A lone phenylalanine is the only aromatic residue in this site, among aliphatic and polar neighbours set mostly on helices. The target is an SCP2 domain-containing protein from unclassified Candidatus Aminicenantes, possibly just one domain of it, and the binder is a nanobody, numbered sequentially rather than by an antibody scheme. Nothing here has been made or assayed: structures and outcomes alike are computed.

Target sequence: MAYFKDEKEMLDVQRAFFSKVASDPEVGPQLRASKLIIRFISRDPEGTVTIDCRGAAEEGKYFGVAFGESPLSPDITLTTSADLGHEFWLGKANMVNALFSGKAKASGDVSLAMKFLPSLKRIAAIYKQVLTALDRQDLLLK

Starting nanobody: QVQLVETGGGLVQPGGSLRLSCTASGFDIDYALITWYRQAPGKQRELVAVILIVLDQTNYTDSVRGRFTISRDNTKNMVYLQMNSLKPEDTAVYYCNVNFGSSWGQGTQVTVSS

Backbone model:
């Protein structure tokens, strides 16, 4: 059963999530320092998020976030179903199994993204906080 | 500079065991995705096993599941592939790789034959 009813529901969550990550004083500077452009592509529902750690960011943000089409050329692209992406942000996905099976696809210089694996616990905490703030505790996984 | 050295190959009888080692330097192994590939003569290199160390996640191709175990030594920059119940079809040159990178070592030959 899909976690998100449609693209709008998924993007409402993702906008709040990435905004909070972009302003987070622990993770934000780490992503900014990477100078990467990272694209996440979701399916079922469809959606695209582009993280811009090289360009100008809004006041109070460490990096830019774009939803939908973006002219930027990503250094790394990750493609998953929306359900798998949701599990990943919660820290519940077995990403090794997903990559091995082809349920997740990575392109570009994946080695550059590995530096952020230690931050996944903090990122998952942010995601859970966002879900709670949006009154979407129904999306938390056990 | 990333450096990868595979060791531990050899000749073994069917049903036997070998432990391969991947010594890695030039990066922080705790935050690495380490893979083992193998290449039999005339075949494409195939993924055998993977470990994502910081998350303690592993997976294996179906033909080796239950027989091979990928692991890491907590005190060394080494990753192991323990190969049990070896079969002639496991004969190949085995390679380790870091973060799906384009750099390859020379590999280590595993030969399973009577």
């Amino acid at each position: 059963m899909a976690y998100f009813k449609d693209e709008k529901e998924m993007l409402d969550v993702q906008r709040a999530f990435f905004s909070k990550v972009a302003s987070d004083p622990e993770v934000g500077p780490q992503l900014r320092a990477s100078k990467l452009i990272i694209r996440f592509i979701s399916r079922d529902p469809e959606g695209t998020v582009t993280i811009d750690c090289r360009g100008a960011a809004e006041e109070g943000k460490y990096f830019g976030v774009a939803f939908g089409e973006s002219p930027l050329s990503p250094d790394i692209t990750l493609t998953t179903s929306a359900d798998l992406g949701h599990e990943f942000w919660l820290g519940k996905a077995n990403m090794v199994n997903a990559l091995f099976s082809g349920k997740a696809k990575a392109s570009g210089d994946v080695s550059l993204a590995m530096k952020f694996l230690p931050s996944l616990k903090r990122i998952a905490a942010i995601y859970k906080q966002v879900l709670t703030a949006l009154d979407r505790q129904d999306l938390l996984l056990k | 500079q990333v450096q990868l050295v595979e060791t531990g190959g050899g000749l073994v009888q069917p049903g036997g065991s070998l432990r391969l080692s991947c010594t890695a330097s030039g990066f922080d192994i705790d935050y690495a995705l380490i893979t083992w590939y193998r290449q039999a003569p005339g075949k494409q290199r195939e993924l055998v096993a993977v470990i994502l160390i910081v998350l303690d996640q592993t997976n294996y191709t179906d033909s080796v599941r239950g027989r091979f175990t990928i692991s890491r030594d907590n005190t060394k920059n080494m990753v192991y592939l323990q190969m049990n119940s070896l079969k002639p079809e496991d004969t190949a040159v085995y390679y380790c790789n870091v973060n799906f990178g384009s750099s390859w070592g020379q590999g280590t030959q595993v030969t399973v034959s009577s």

## Mutant 1: two loops

V54W/N99Y changes CDR2 and CDR3. The starting nanobody has no reliable pose, so neither old residue has known contacts. Here the pair raises predicted binding and becomes the running best. Trp54 lies against target Leu117 and Pro118 and hydrogen-bonds to the Leu117 backbone, while Tyr99 finds no lasting partner. The broad indole plausibly suits this nonpolar patch, though the two effects cannot be separated.

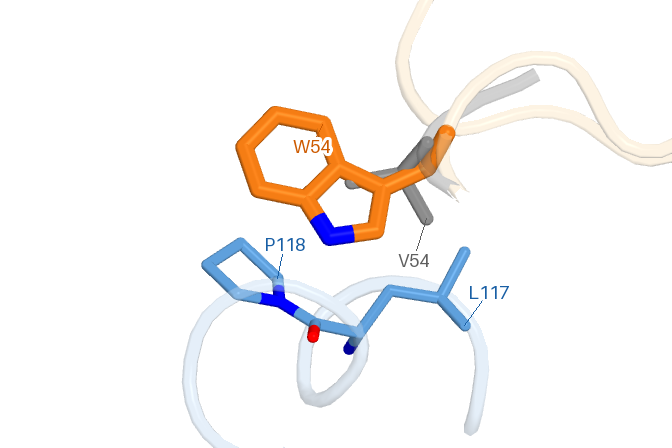
V54W beside target Leu117 and Pro118, with the old side chain gray, the new one orange and target residues blue. In every panel, a dashed line is a polar contact in that particular model; the description keeps to bonds found in a majority of the models.

## Mutant 2: a longer amide

N59Q lengthens a CDR2 asparagine that hydrogen-bonds to target Asn97 and rests on target Phe100. It appears strongly detrimental to predicted binding. No dependable pose remains. The amide is conserved, so the extra methylene may make for a less comfortable fit.

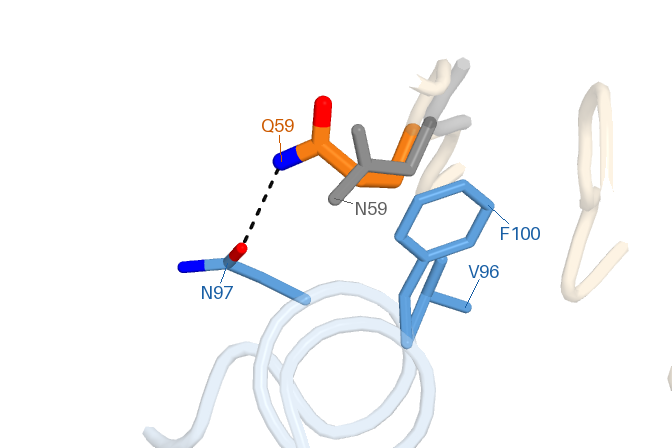
N59Q with target Val96, Asn97 and Phe100.

## Mutant 3: histidine and proline

L52H/W54P replaces two CDR2 residues: Leu52, which touches target Met95 and Val96, and Trp54, which covers target Leu117 and Pro118. Benchmarked against the running best, the variant ranks far lower for predicted binding. Its placement is uncertain. Histidine adds polarity, while proline removes the indole and constrains the loop; either could be responsible.

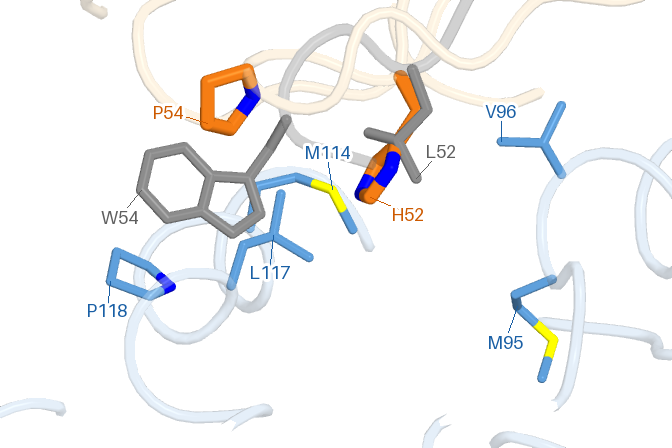
L52H/W54P with target Met95, Val96, Met114, Leu117 and Pro118.

## Mutant 4: moving a tyrosine

L52Y/Y99T alters the leucine against target Met95 and Val96, along with a CDR3 tyrosine that has no stable contact. Here the substitutions lower predicted binding. The model cannot place the nanobody with confidence. Position 52 may favor an aliphatic side chain, but Thr99 could share the blame.

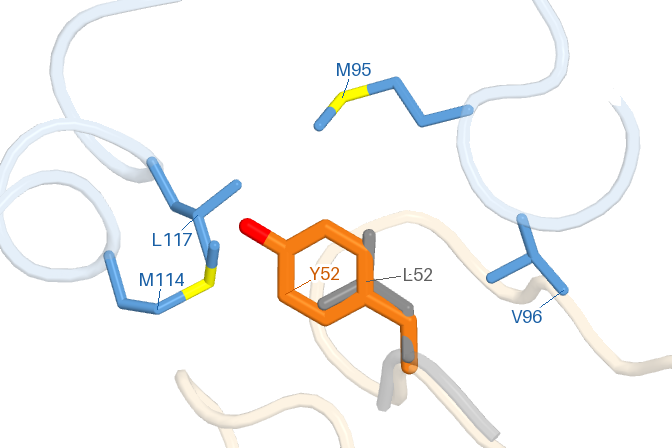
L52Y, overlaid on the earlier pose, with target Met95, Val96, Met114 and Leu117.

## Mutant 5: a ring at 57

Q57Y replaces a CDR2 glutamine that hydrogen-bonds to the backbone of target Ala93, Met95 and Val96 and nestles against Asn94 and Val96. It appears highly detrimental to modelled binding. The pose becomes unreliable. A flexible amide can both donate and accept hydrogen bonds along exposed backbone, an arrangement tyrosine probably cannot reproduce.

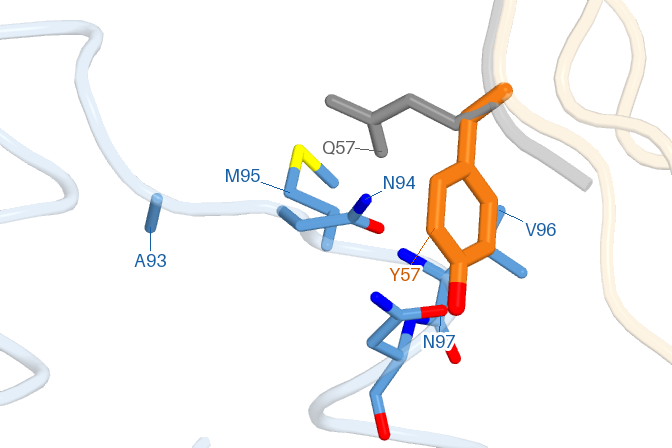
Q57Y, overlaid on the earlier pose, with target Ala93 through Asn97.

## Mutant 6: two nonpolar side chains

N59F/Y99V changes the asparagine that meets target Asn97 and Phe100, and the still unengaged Tyr99. Set against the running best, this variant ranks much lower for predicted binding. No convincing pose emerges. A phenyl side chain cannot hydrogen-bond to Asn97, a likely cost, although the valine may also matter.

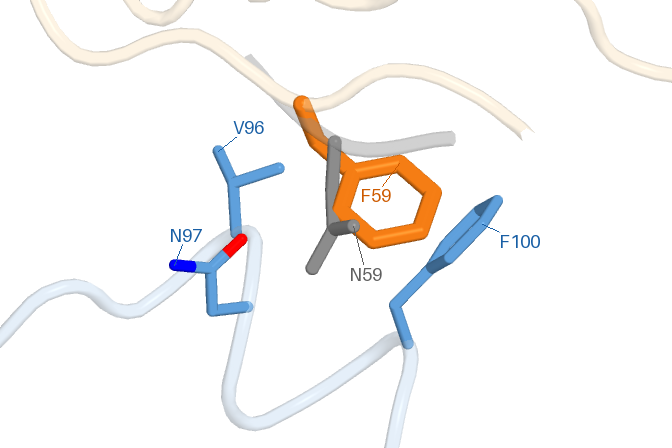
N59F with target Val96, Asn97 and Phe100.

## Mutant 7: isoleucine and leucine

T58I/F100L alters CDR2 Thr58, which grazes target Val96 and Asn97, and the nanobody's own Phe100, in CDR3 against target Val110. Here predicted binding rises, and both substitutions carry forward. Ile58 remains peripheral, Leu100 settles on target strand residues Ala106 and Ser107, and nanobody Tyr99 now reaches target Leu99. A better-seated CDR3 may explain the gain, though neither substitution is tested alone.

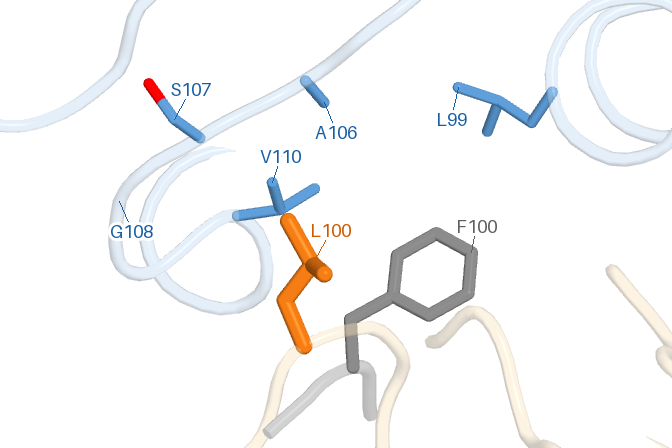
F100L with target Leu99, Ala106, Ser107, Gly108 and Val110.

## Mutant 8: a charge in CDR3

S102K replaces a serine with no persistent target contact. It appears beneficial to predicted binding and joins the running best. Lys102 has no steady partner either, and Trp54 loses its hydrogen bond to the target Leu117 backbone. The contacts do not explain the gain.

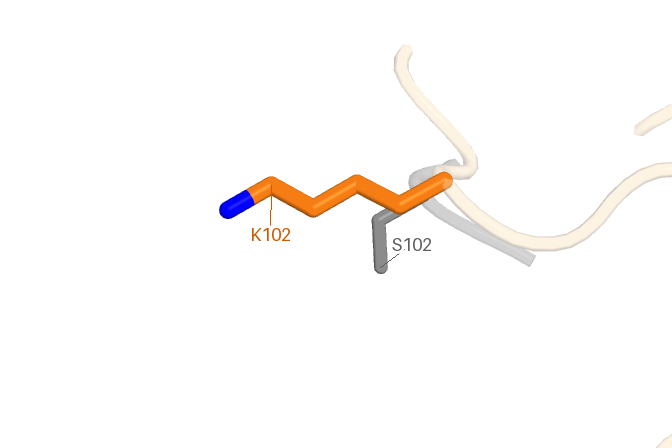
S102K, with no target residue near enough to draw.

## Mutant 9: threonine and glycine

I58T/L100G restores threonine at the edge of target Val96 and Asn97 and removes the side chain lying on target Ala106 and Ser107. Compared with the running best, it ranks far lower for computed binding. Gly100 only brushes target Gly108. Leu52 gains contact with target Val96, but Gln57 loses its bond to the target Ala93 backbone. Since position 58 stays marginal, lost packing and added flexibility at 100 are the likelier causes.

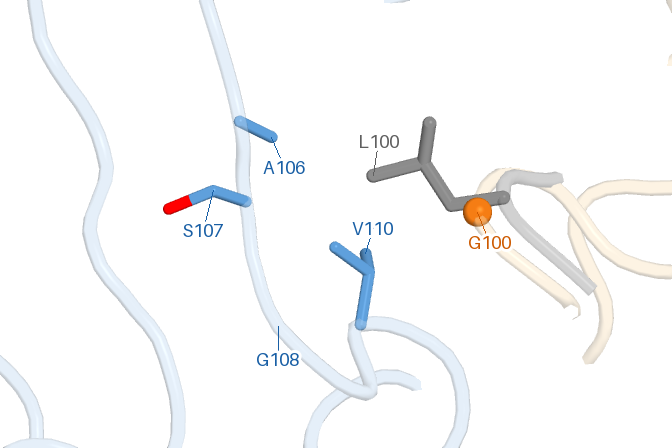
L100G with target Ala106, Ser107, Gly108 and Val110.

## Mutant 10: neighbours in CDR3

Y99V/L100H replaces the residues touching target Leu99 and the Ala106–Ser107 strand. Here predicted binding falls sharply. The nanobody has no trustworthy pose. Valine offers less reach and histidine more polarity, so both contacts may suffer.

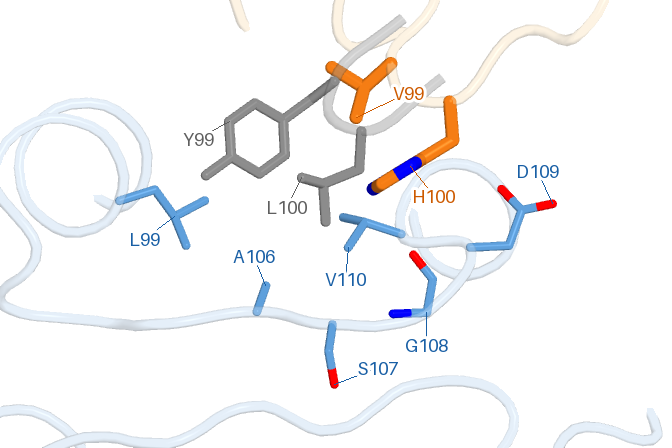
Y99V/L100H with target Leu99 and Ala106 through Val110.

## Mutant 11: exchanging polarity

Q57L/L100S changes the glutamine bonded to the target backbone at Ala93, Met95 and Val96, and the leucine on target Ala106 and Ser107. The pair appears severely detrimental to predicted binding. Leu57 keeps only a contact with Val96, while Ser100 touches Ser107 and hydrogen-bonds to the Gly108 backbone. Nanobody Tyr31, Leu33, Val50 and Leu52 also gain or lose partners. The new bond apparently cannot repay the loss of the glutamine network and leucine packing.

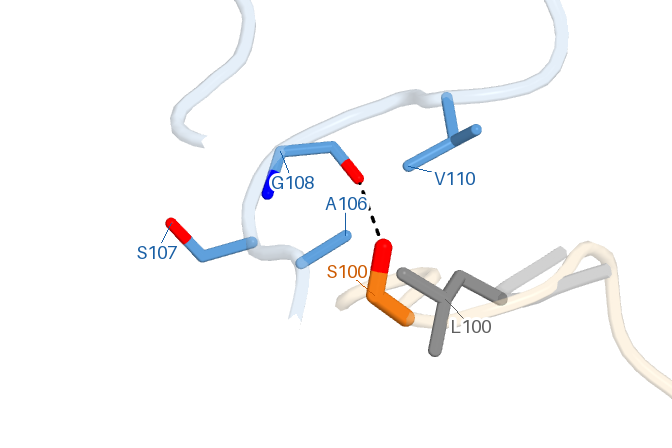
L100S with target Ala106, Ser107, Gly108 and Val110.

## Mutant 12: within CDR1

D30K/A32G changes residues that lightly touch target Leu117 and Met114, respectively. Benchmarked against the running best, the variant ranks higher for predicted binding and takes its place. Neither new residue holds a target contact. Altered charge or loop flexibility might help, but the contacts supply no explanation.

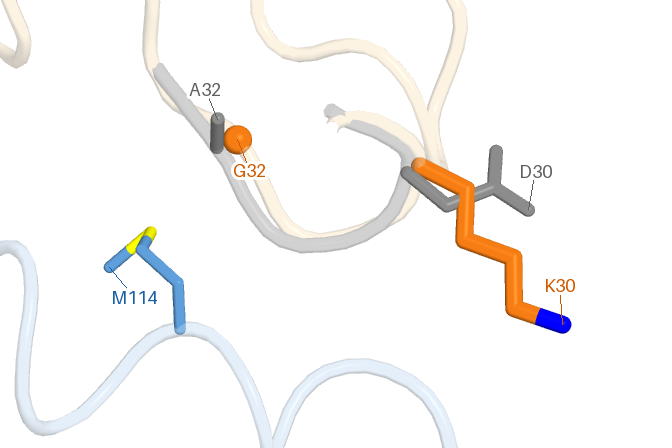
D30K/A32G with target Met114.

## Mutant 13: lysine and tyrosine

L52K/Q57Y replaces Leu52, now against target Leu117, and the glutamine bonded to the target backbone. Here predicted binding drops steeply. No credible pose survives. Q57Y was already costly alone, and a charge beside Leu117 may add to the penalty.

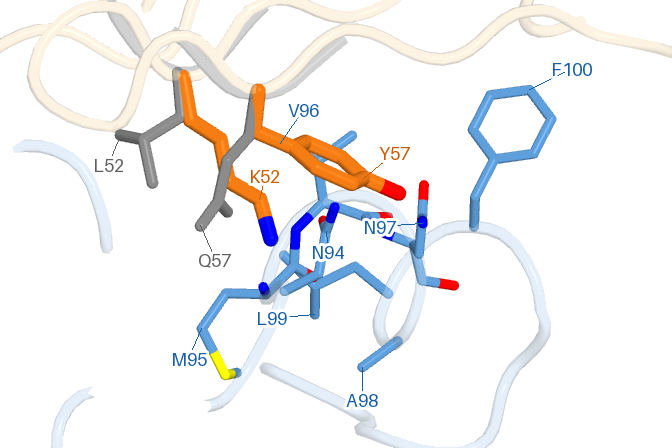
L52K/Q57Y, overlaid on the earlier pose, with target Asn94 through Phe100.

## Mutant 14: redistributing bulk

L33A/V50Y shrinks the CDR1 leucine on target Met114 and enlarges the CDR2 valine against target Val96 and Phe100. The combination appears very detrimental to modelled binding. The pose is unresolved. Alanine may leave a gap, tyrosine may crowd its neighbours, or both.

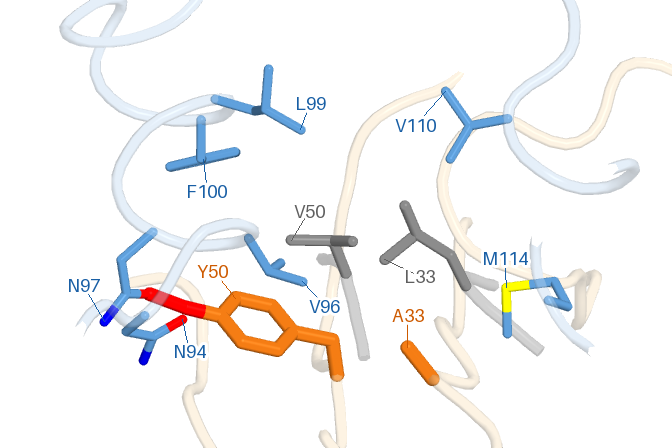
L33A/V50Y with target residues including Val96, Phe100 and Met114.

## Mutant 15: similar shapes

V50T/N59Q alters the valine on target Val96 and Phe100 and the asparagine meeting target Asn97 and Phe100. Relative to the running best, it ranks lower for predicted binding. Both new residues keep those contacts, including the hydrogen bond, but framework Thr61 loses touch with target Phe100. A hydroxyl on a nonpolar surface and a longer amide may each loosen the fit.

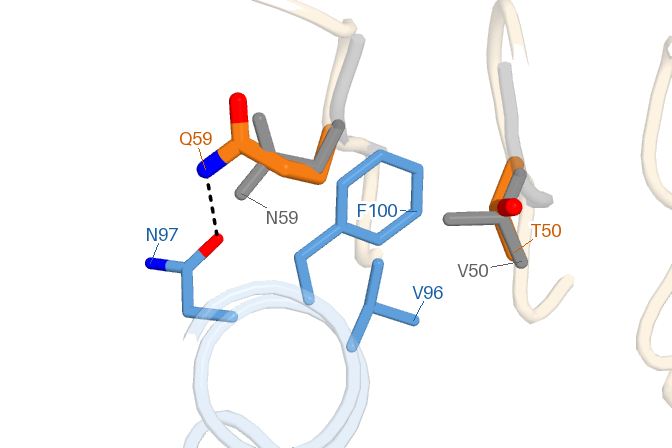
V50T/N59Q with target Val96, Asn97 and Phe100.

## Mutant 16: asparagine at 99

Y99N restores the starting residue in place of the tyrosine on target Leu99. Here the substitution lowers predicted binding. Asn99 touches and hydrogen-bonds to target Ser111, Trp54 regains its backbone bond, and Leu55 reaches target Leu120. However, Leu52 leaves target Leu117 and Thr61 leaves target Phe100. The lost packing seems to outweigh the added hydrogen bonds.

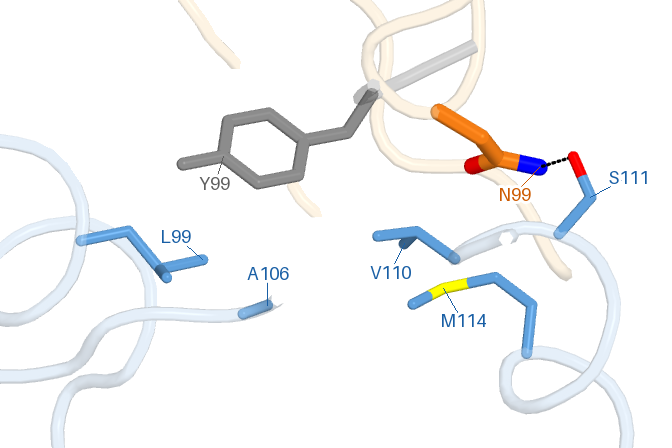
Y99N with target Leu99, Ala106, Val110, Ser111 and Met114.

## What the target wants

The best design overall is mutant 12, carrying D30K/A32G/V54W/T58I/N99Y/F100L/S102K. Its predicted binding far exceeds that of the start, and its modelled interface is confident.

Final nanobody: QVQLVETGGGLVQPGGSLRLSCTASGFDIKYGLITWYRQAPGKQRELVAVILIWLDQINYTDSVRGRFTISRDNTKNMVYLQMNSLKPEDTAVYYCNVYLGKSWGQGTQVTVSS

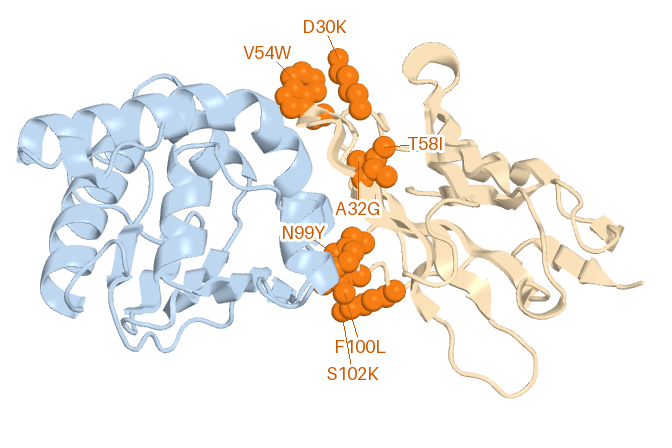
The final complex, with the target pale blue, the nanobody pale orange and substituted side chains as orange spheres.

The predictions favor broad nonpolar packing around precisely placed amides. Gln57 bonds to the target backbone at Ala93, Met95 and Val96, and Asn59 to target Asn97; both join the interface from CDR2, with Leu47, Val50, Asn59 and Thr61 gathered around target Phe100. Nanobody Tyr31, Leu33, Leu52 and Trp54 cover the helical patch of Met114, Lys115, Leu117 and Pro118. In CDR3, Val98 meets target Ser111, tyrosine is favored at 99 against target Leu99, and leucine at 100 against the strand. Lys30, Gly32, Ile58 and Lys102 accompany predicted gains without forming substantial contacts.

The clearest things to avoid, each tested alone, are tyrosine at 57, a longer amide at 59 and asparagine at 99. Paired substitutions also argue, less directly, against polar or aromatic residues at 52, tiny or polar ones at 100, and disturbing Leu33, Val50 or Trp54. In these models, an extra hydrogen bond does not make up for lost packing.